Shaping an Antibody Interface Against the Copper Chaperone CopZ

A lysine on one strand of CopZ, a bacterial copper chaperone, offers a binder both a positive tip to pair with and a long hydrocarbon stem to lean on. Beside it lie a hydrophobic patch and a helix bearing glutamates. The binder here is an antibody Fv. All structures and binding effects described are computed, and none has been measured.

The target sequence is MEKVKLNVKGMSCQHCVKAVESALEAIDGVSSVKVKLSSGTAVVLYDGAKTNVGALKAAINAQGYQAE

The starting design is VH: QVQLVQSGAELKKPGSSVKVSCKASGYIDEFFQINWVKQAPGQGLEWIGRIYLDDGVTHYNQDFKDKATLTVDKSTNTAYMELSSLRSEDTAVYYCARTEHRALFDWGQGTLVTVSS VL: DIQMTQSPSTLSASVGDRVTITCKASENVGSRLSWYQQKPGKAPKLLIYGGSTLHTGVPSRFSGSGSGTDFTLTISSLQPDDFATYYCGQAKKLPWTFGQGTKVEVK

Predicted complex (target, then binder):
Amino acid sequence: MEKVKLNVKGMSCQHCVKAVESALEAIDGVSSVKVKLSSGTAVVLYDGAKTNVGALKAAINAQGYQAE
Amino acid sequence: QVQLVQSGAELKKPGSSVKVSCKASGYIDEFFQINWVKQAPGQGLEWIGRIYLDDGVTHYNQDFKDKATLTVDKSTNTAYMELSSLRSEDTAVYYCARTEHRALFDWGQGTLVTVSS
Amino acid sequence: DIQMTQSPSTLSASVGDRVTITCKASENVGSRLSWYQQKPGKAPKLLIYGGSTLHTGVPSRFSGSGSGTDFTLTISSLQPDDFATYYCGQAKKLPWTFGQGTKVEVK
Repeated sequence: MEKVKLNVKGMSCQHCVKAVESALEAIDGVSSVKVKLSSGTAVVLYDGAKTNVGALKAAINAQGYQAE
Repeated sequence: QVQLVQSGAELKKPGSSVKVSCKASGYIDEFFQINWVKQAPGQGLEWIGRIYLDDGVTHYNQDFKDKATLTVDKSTNTAYMELSSLRSEDTAVYYCARTEHRALFDWGQGTLVTVSS
Repeated sequence: DIQMTQSPSTLSASVGDRVTITCKASENVGSRLSWYQQKPGKAPKLLIYGGSTLHTGVPSRFSGSGSGTDFTLTISSLQPDDFATYYCGQAKKLPWTFGQGTKVEVK
């Protein structure tokens, strides 16, 4: 299991947090997600054999937020 | 490793409310979330919602959004579920359970809530 | 919501029997399916997660298989301790949902 902390720009409400969380949780290989509105971050625990940081960022971007 | 200890059984009248506690001990990280599950007498399992211990972020089953309110006290690692406007169909055992690997790994012992006239 | 349908609802078996319980999801849940055992008056206990991964301390006579929509819990040789109700549960999509249960009882 690998762990990454992503900075997520554009989250302004709890609805945004839930959208990012749902998008990340939908990815095969993602085990745990914690999205924090206050710090604008998403922490993800994932299986590096099934997914990667690029795919995680792409999922966040697809929801309309910038992942760094 | 992780233990969840729930508050004791409650006998309530219709129209009142009840607050059930779930105290977590053991290893607690930023992913630590408590789920609440209803089991009415002789029935299966129904997911109510979940809450993160870290910051109290919640997700609710739509069927329970006007019935249940989930809160946390981070200083005591305790999650709470309040059931409002109690009716006889709210009579059930209520479990708290911790998520790990997208499954319910650790379960509290259950809290029986009985609603009777 | 994803509906979870278990078969059979009740199963009569003897010690030593091979027991098979199936769980069907109304949508693809990938491998995000778990199996739980519950005895009267007790909380459910996790047996299998990720479709097929045996939880720590669970006897090896329990196994899980399947992915997507069709899943199976197998008890290779039923023991006296295994008479209980079994539930499947999906964690692909909120709300998390459970099958209606399968009661395994003495023949």

Numbering runs sequentially along each chain, without antibody conventions. Binder residues are marked heavy or light, and all others belong to the target.

At the start, heavy Phe31 in CDR-H1 rests on the strand residues Ser32, Val33, Lys34, Val43 and Leu45, while heavy Glu30 pairs with Lys3. In CDR-H2, heavy Asp54 pairs with Lys36, heavy Asp55 with Lys34, and heavy Arg50 with Glu21 and Glu25 of the helix. Heavy Arg102 in CDR-H3 also reaches Glu25, and light Arg32 in CDR-L1 hydrogen bonds to the backbone where the helix becomes a loop. Each candidate is compared with the baseline, the best design so far.

Heavy E30W/Y52F/V57L is predicted to bind much more weakly. Heavy Trp30 gives up the Lys3 salt bridge for packing on Val43 and a backbone hydrogen bond to Lys34. Heavy Phe52, lacking a hydroxyl, loses the bonds to Glu21 and the Val33 backbone, and heavy Arg50 also parts from Glu21. Heavy Leu57 now leans on Lys34, but the added packing apparently cannot repay the polar losses.

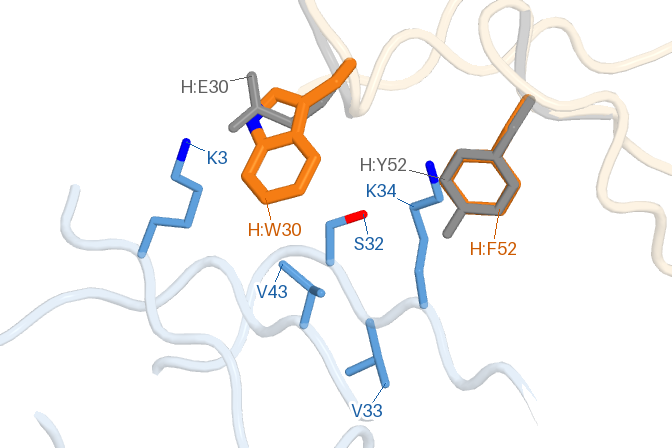
Heavy E30W/Y52F near Lys3, Lys34 and Val43, with the old binder laid onto the new pose, old side chains gray, new ones orange and target residues blue. The close-ups each come from a single predicted structure, whose polar contacts are dashed; only those that persist from model to model count as bonds in the text.

With heavy D54E, the modelled interaction gets stronger. Both acids form a salt bridge with Lys36, so the kind of contact is unchanged. The extra methylene of glutamate may let it reach the lysine with less strain. This candidate becomes the baseline.

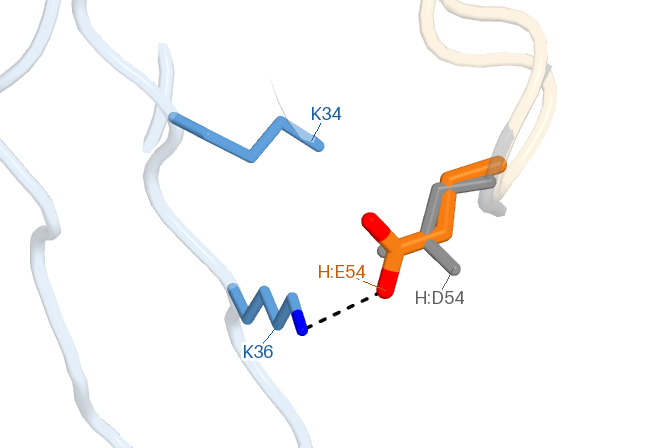
Heavy D54E beside Lys34 and Lys36.

Light R32K brings a predicted loss. Lysine keeps the hydrogen bonds to the backbone of Glu25 and Ile27 and adds packing on Ala26, but misses Val30. Across the interface, heavy Arg50 and heavy Tyr52 both lose hold of Glu21, which may outweigh the new contacts. The baseline keeps its arginine.

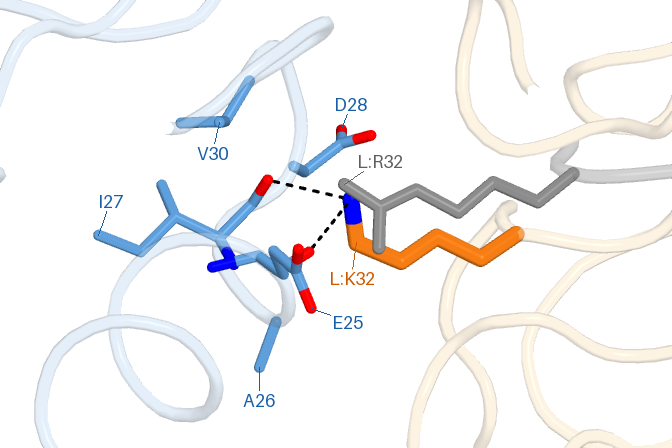
Light R32K beside Glu25, Ile27 and Val30.

For heavy E30K with light S31R/R32H, the predicted effect is strongly negative, and no reliable pose emerges. Heavy Lys30 would put a positive charge where an acid met Lys3. Light Arg31 adds another near Lys50, and light His32 is probably too short for the backbone that arginine reached. Any of these could contribute.

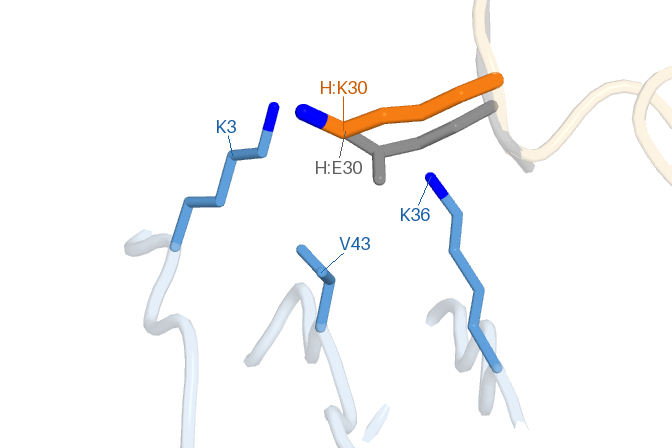
Heavy E30K near Lys3, Lys36 and Val43, with the variant laid onto the earlier design's pose.

Heavy F31V/V57I with light R32F is predicted to destabilize the complex severely, leaving its arrangement uncertain. Valine at heavy 31 would cover far less of the strands than phenylalanine, and a ring at light 32 cannot donate hydrogen bonds. Heavy Val57 only grazed Gln14 and Lys34, so its swap seems the least likely cause.

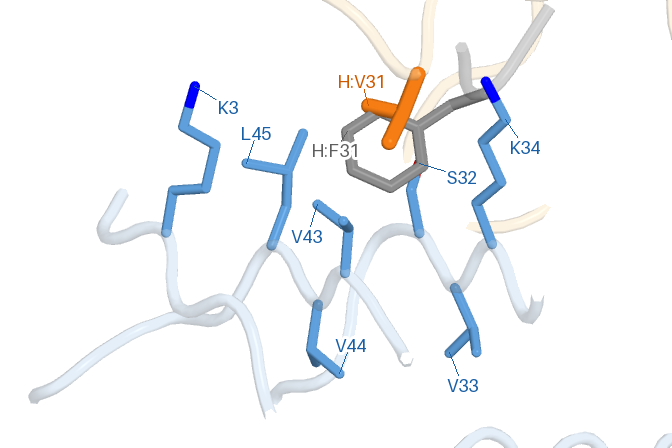
Heavy F31V against Val33, Lys34, Val43 and Leu45.

A large predicted loss follows heavy E30S/D55S with light R32K, again without a dependable pose. The serines remove the acids that paired with Lys3 and Lys34. Neutral, short side chains presumably suit these lysines poorly, although the light swap was also unfavorable alone.

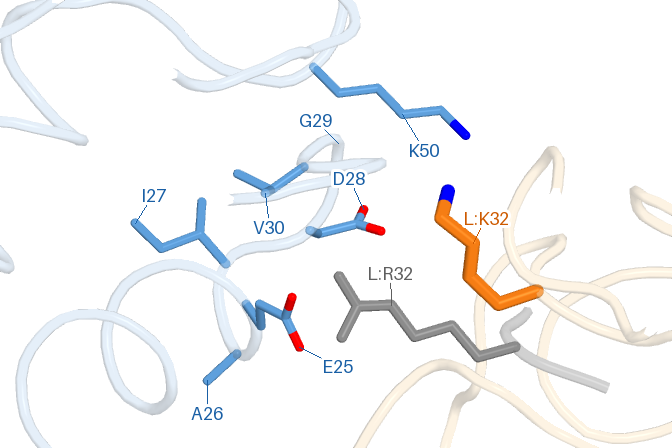
Light R32K near Glu25, Ile27, Asp28 and Val30.

Heavy V57L/R102M with light R32K is predicted to bind more tightly. Heavy Met102 trades the Glu25 salt bridge for packing on that residue and still touches Ser31. Light Lys32 now reaches the backbone of Glu25, Ile27 and Val30 while resting on Ala26. Heavy Leu57 only brushes the helix and Lys34, and new hydrogen bonds join heavy His101 to Ser31 and light Ser31 to Asp28. All three swaps enter the baseline, including one that cost predicted affinity alone, so context evidently matters.

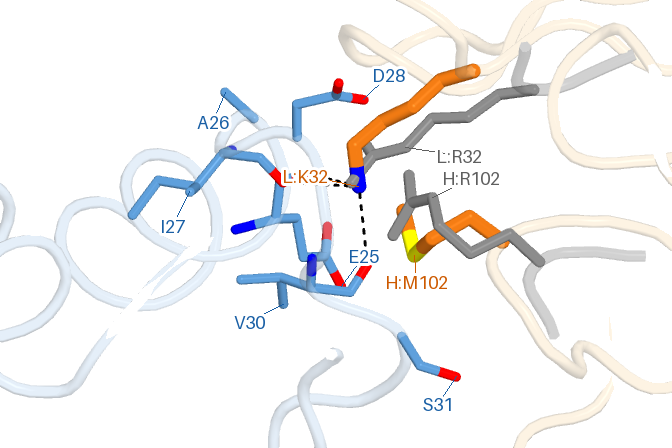
Light R32K and heavy R102M around Glu25, Ile27, Val30 and Ser31.

The modelled interaction gets weaker with heavy M102K. Lysine restores a salt bridge to Glu25 but stops packing on Ser31. Light Lys32 loses Ala26 and Ile27, and light Ser31 loses Asp28. With heavy Arg50 and light Lys32 already near Glu25, a further positive charge may crowd its neighbors. Methionine stays.

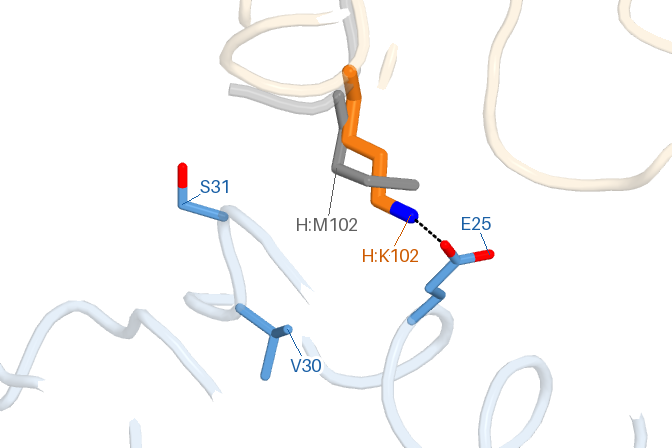
Heavy M102K beside Glu25 and Ser31.

Heavy Y52Q leaves predicted binding about the same. Glutamine still lies against Lys34 but drops the tyrosine's hydrogen bonds to Glu21 and the Val33 backbone. Heavy Glu54 gains a salt bridge to Lys34, perhaps in compensation. The tyrosine thus looks replaceable, though the baseline retains it.

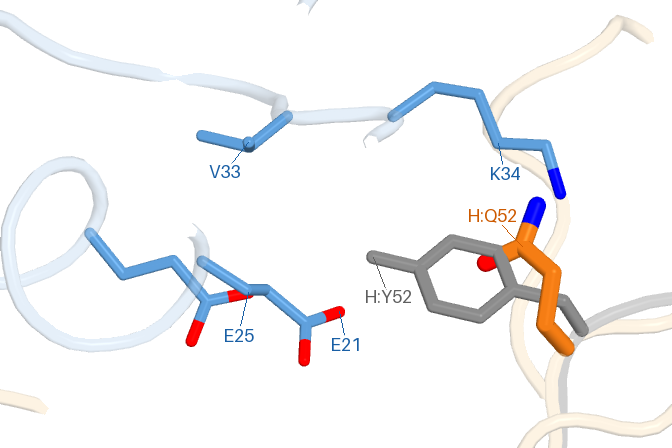
Heavy Y52Q among Glu21, Val33 and Lys34.

Heavy E54D/M102R with light W96Y has a negative predicted effect. The shorter heavy Asp54 loses the Lys36 salt bridge, while heavy Arg102 adds one to Glu25. Light 96, in CDR-L3, makes no lasting target contact with either ring. The swaps cannot be separated, but the result agrees with the earlier preferences for glutamate at heavy 54 and methionine at heavy 102.

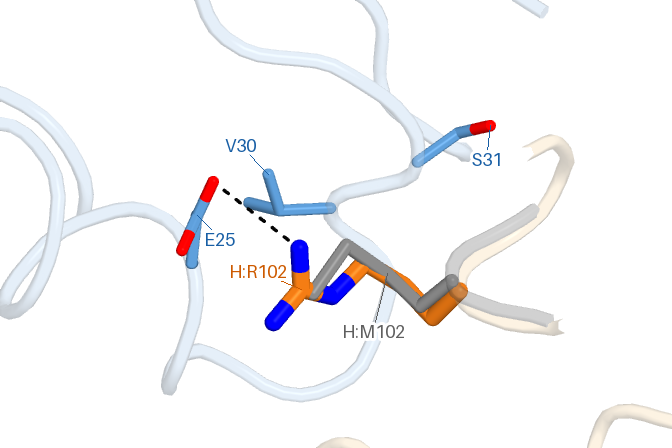
Heavy M102R beside Glu25 and Ser31.

Heavy R50A/Y52D with light S31K is predicted to bind far more weakly, and the complex cannot be placed with confidence. Alanine removes the bridges to Glu21 and Glu25, aspartate replaces the tyrosine bonded to Glu21, and lysine replaces the serine bonded to Asp28. The helix glutamates may be left facing an acid without their main counter-charge.

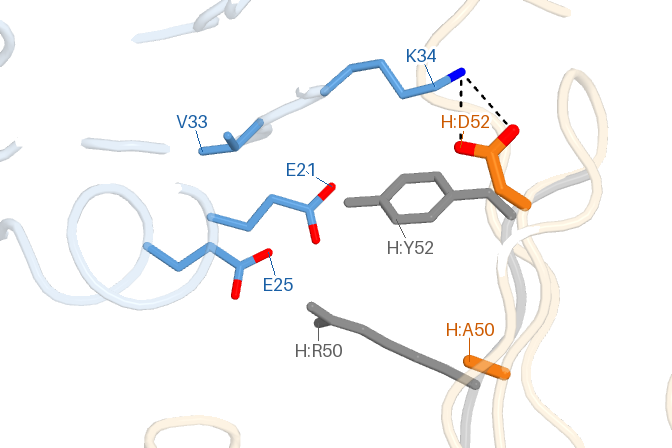
Heavy R50A/Y52D near Glu21, Glu25 and Lys34.

Heavy Y52D/F105Y with light G30V yields a predicted gain. With heavy Arg50 present, heavy Asp52 exchanges the tyrosine's contacts for a salt bridge to Lys34, which heavy Glu54 now also engages. Light Val30 packs against Asp28 where glycine made no steady contact, and heavy Leu57 settles on Lys18. Heavy 105 has no consistent target contact before or after. The acidic cluster is a plausible cause, though unproven, and all three swaps join the baseline.

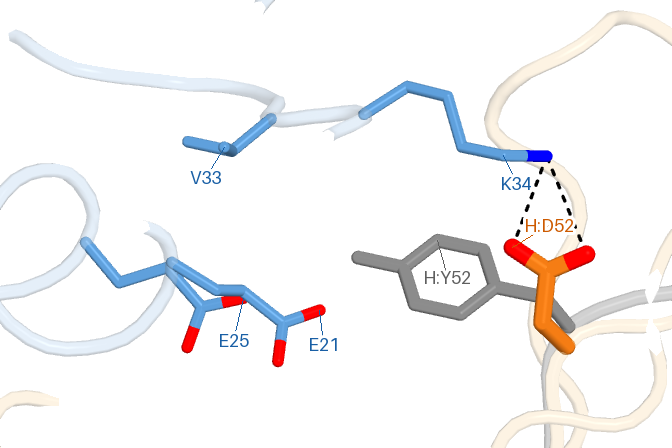
Heavy Y52D near Glu21, Val33 and Lys34.

The modelled interaction gets much weaker with heavy F31W/R50G/L57E, which gives no trustworthy pose. Glycine erases the bridges to the helix glutamates. Tryptophan may be too bulky for the phenylalanine's patch, and glutamate replaces the leucine that lay on Lys18. Their separate shares are unknown.

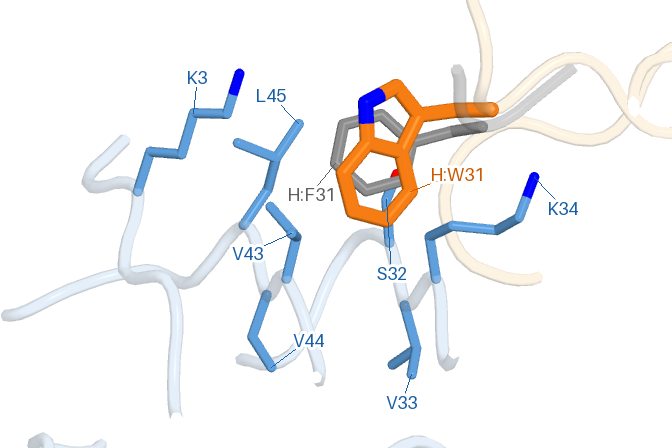
Heavy F31W near Val33, Val43 and Leu45, with the variant laid onto the earlier design's pose.

Heavy R50S/D55N/H101Y also produces a large predicted loss and an unresolved pose. Serine cannot span Glu21 and Glu25, asparagine removes a charge facing Lys34, and tyrosine may disturb the histidine's hydrogen bond to Ser31. Both the helix and the strand stand to lose partners.

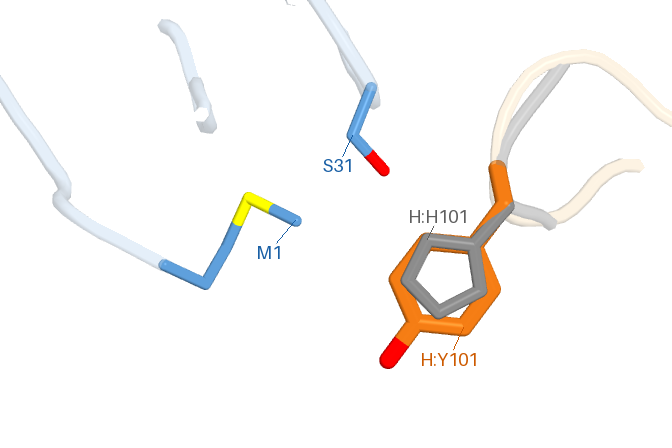
Heavy H101Y near Met1 and Ser31, with the variant laid onto the earlier design's pose.

Heavy R50I is predicted to destabilize the complex sharply, with no credible pose remaining. Isoleucine offers neither charge nor hydrogen bonds to Glu21 and Glu25. Because this swap comes alone, it isolates the arginine's importance and suggests a shared cause for the earlier losses involving heavy 50.

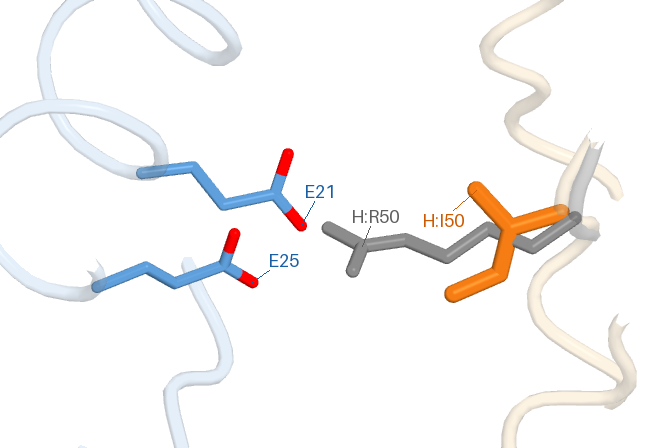
Heavy R50I near Glu21 and Glu25, with the variant laid onto the earlier design's pose.

For heavy E30Y/F31L with light K32R, the predicted loss is large. Heavy Tyr30 abandons Lys3 for Lys34, and heavy Leu31 keeps Ser32 and Lys34 but loses Val33, Val43 and Leu45. Heavy Asp55 shifts from Lys34 to Lys36. Light Arg32 preserves the backbone bonds without the lysine's packing. The uncovered hydrophobic patch and missing Lys3 bridge probably both matter.

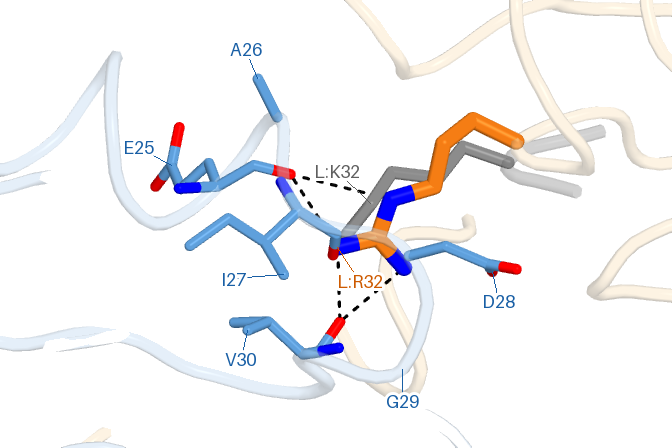
Light K32R beside Glu25, Ala26, Ile27 and Val30.

Light K32L is predicted to bind much more weakly. Leucine still touches Ala26 but cannot hydrogen bond to the backbone of Glu25, Ile27 or Val30. Carbonyl groups exposed at the end of a helix welcome a positive donor, and packing seems a poor substitute.

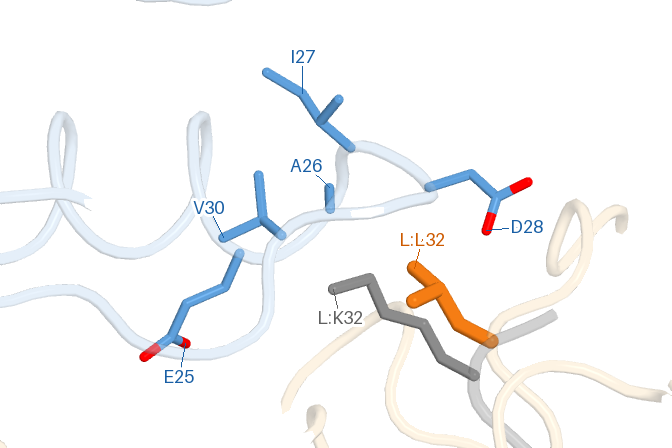
Light K32L beside Glu25, Ala26, Ile27 and Val30.

The best design overall carries heavy Y52D/D54E/V57L/R102M/F105Y and light G30V/R32K. It is predicted to bind far more tightly than the start, and its interface is modelled with confidence.

Its sequence is VH: QVQLVQSGAELKKPGSSVKVSCKASGYIDEFFQINWVKQAPGQGLEWIGRIDLEDGLTHYNQDFKDKATLTVDKSTNTAYMELSSLRSEDTAVYYCARTEHMALYDWGQGTLVTVSS VL: DIQMTQSPSTLSASVGDRVTITCKASENVVSKLSWYQQKPGKAPKLLIYGGSTLHTGVPSRFSGSGSGTDFTLTISSLQPDDFATYYCGQAKKLPWTFGQGTKVEVK

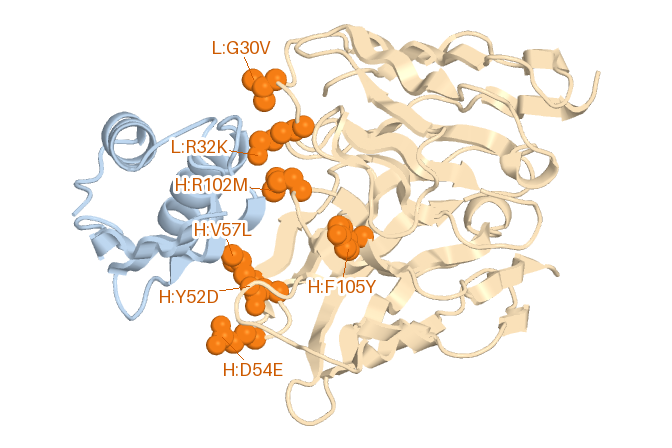
The whole final complex, with the target pale blue, the binder pale orange and side chains that differ from the start as orange spheres.

Against this face of CopZ, the predictions most clearly favor arginine at heavy 50, bridging Glu21 and Glu25, and a long positive donor at light 32 for the backbone at the helix end. Lysine serves there in the final setting, though arginine was preferred at first. Heavy 102 does better with neutral methionine than with lysine, despite the salt bridge on offer.

On the strands, the predictions favor acids at heavy 52, 54 and 55 around Lys34, with glutamate at heavy 54, another acid at heavy 30 for Lys3, and phenylalanine at heavy 31 over Val33, Val43 and Leu45. Heavy Leu57 on Lys18 and light Val30 on Asp28 add packing at the edges. Apart from heavy 54, these preferences rest on combined swaps and are less certain. The changes to avoid are removing the charge at heavy 50, making light 32 hydrophobic, adding a positive charge at heavy 102 and, more tentatively, resizing heavy 31 or stripping the acids that face the target's lysines.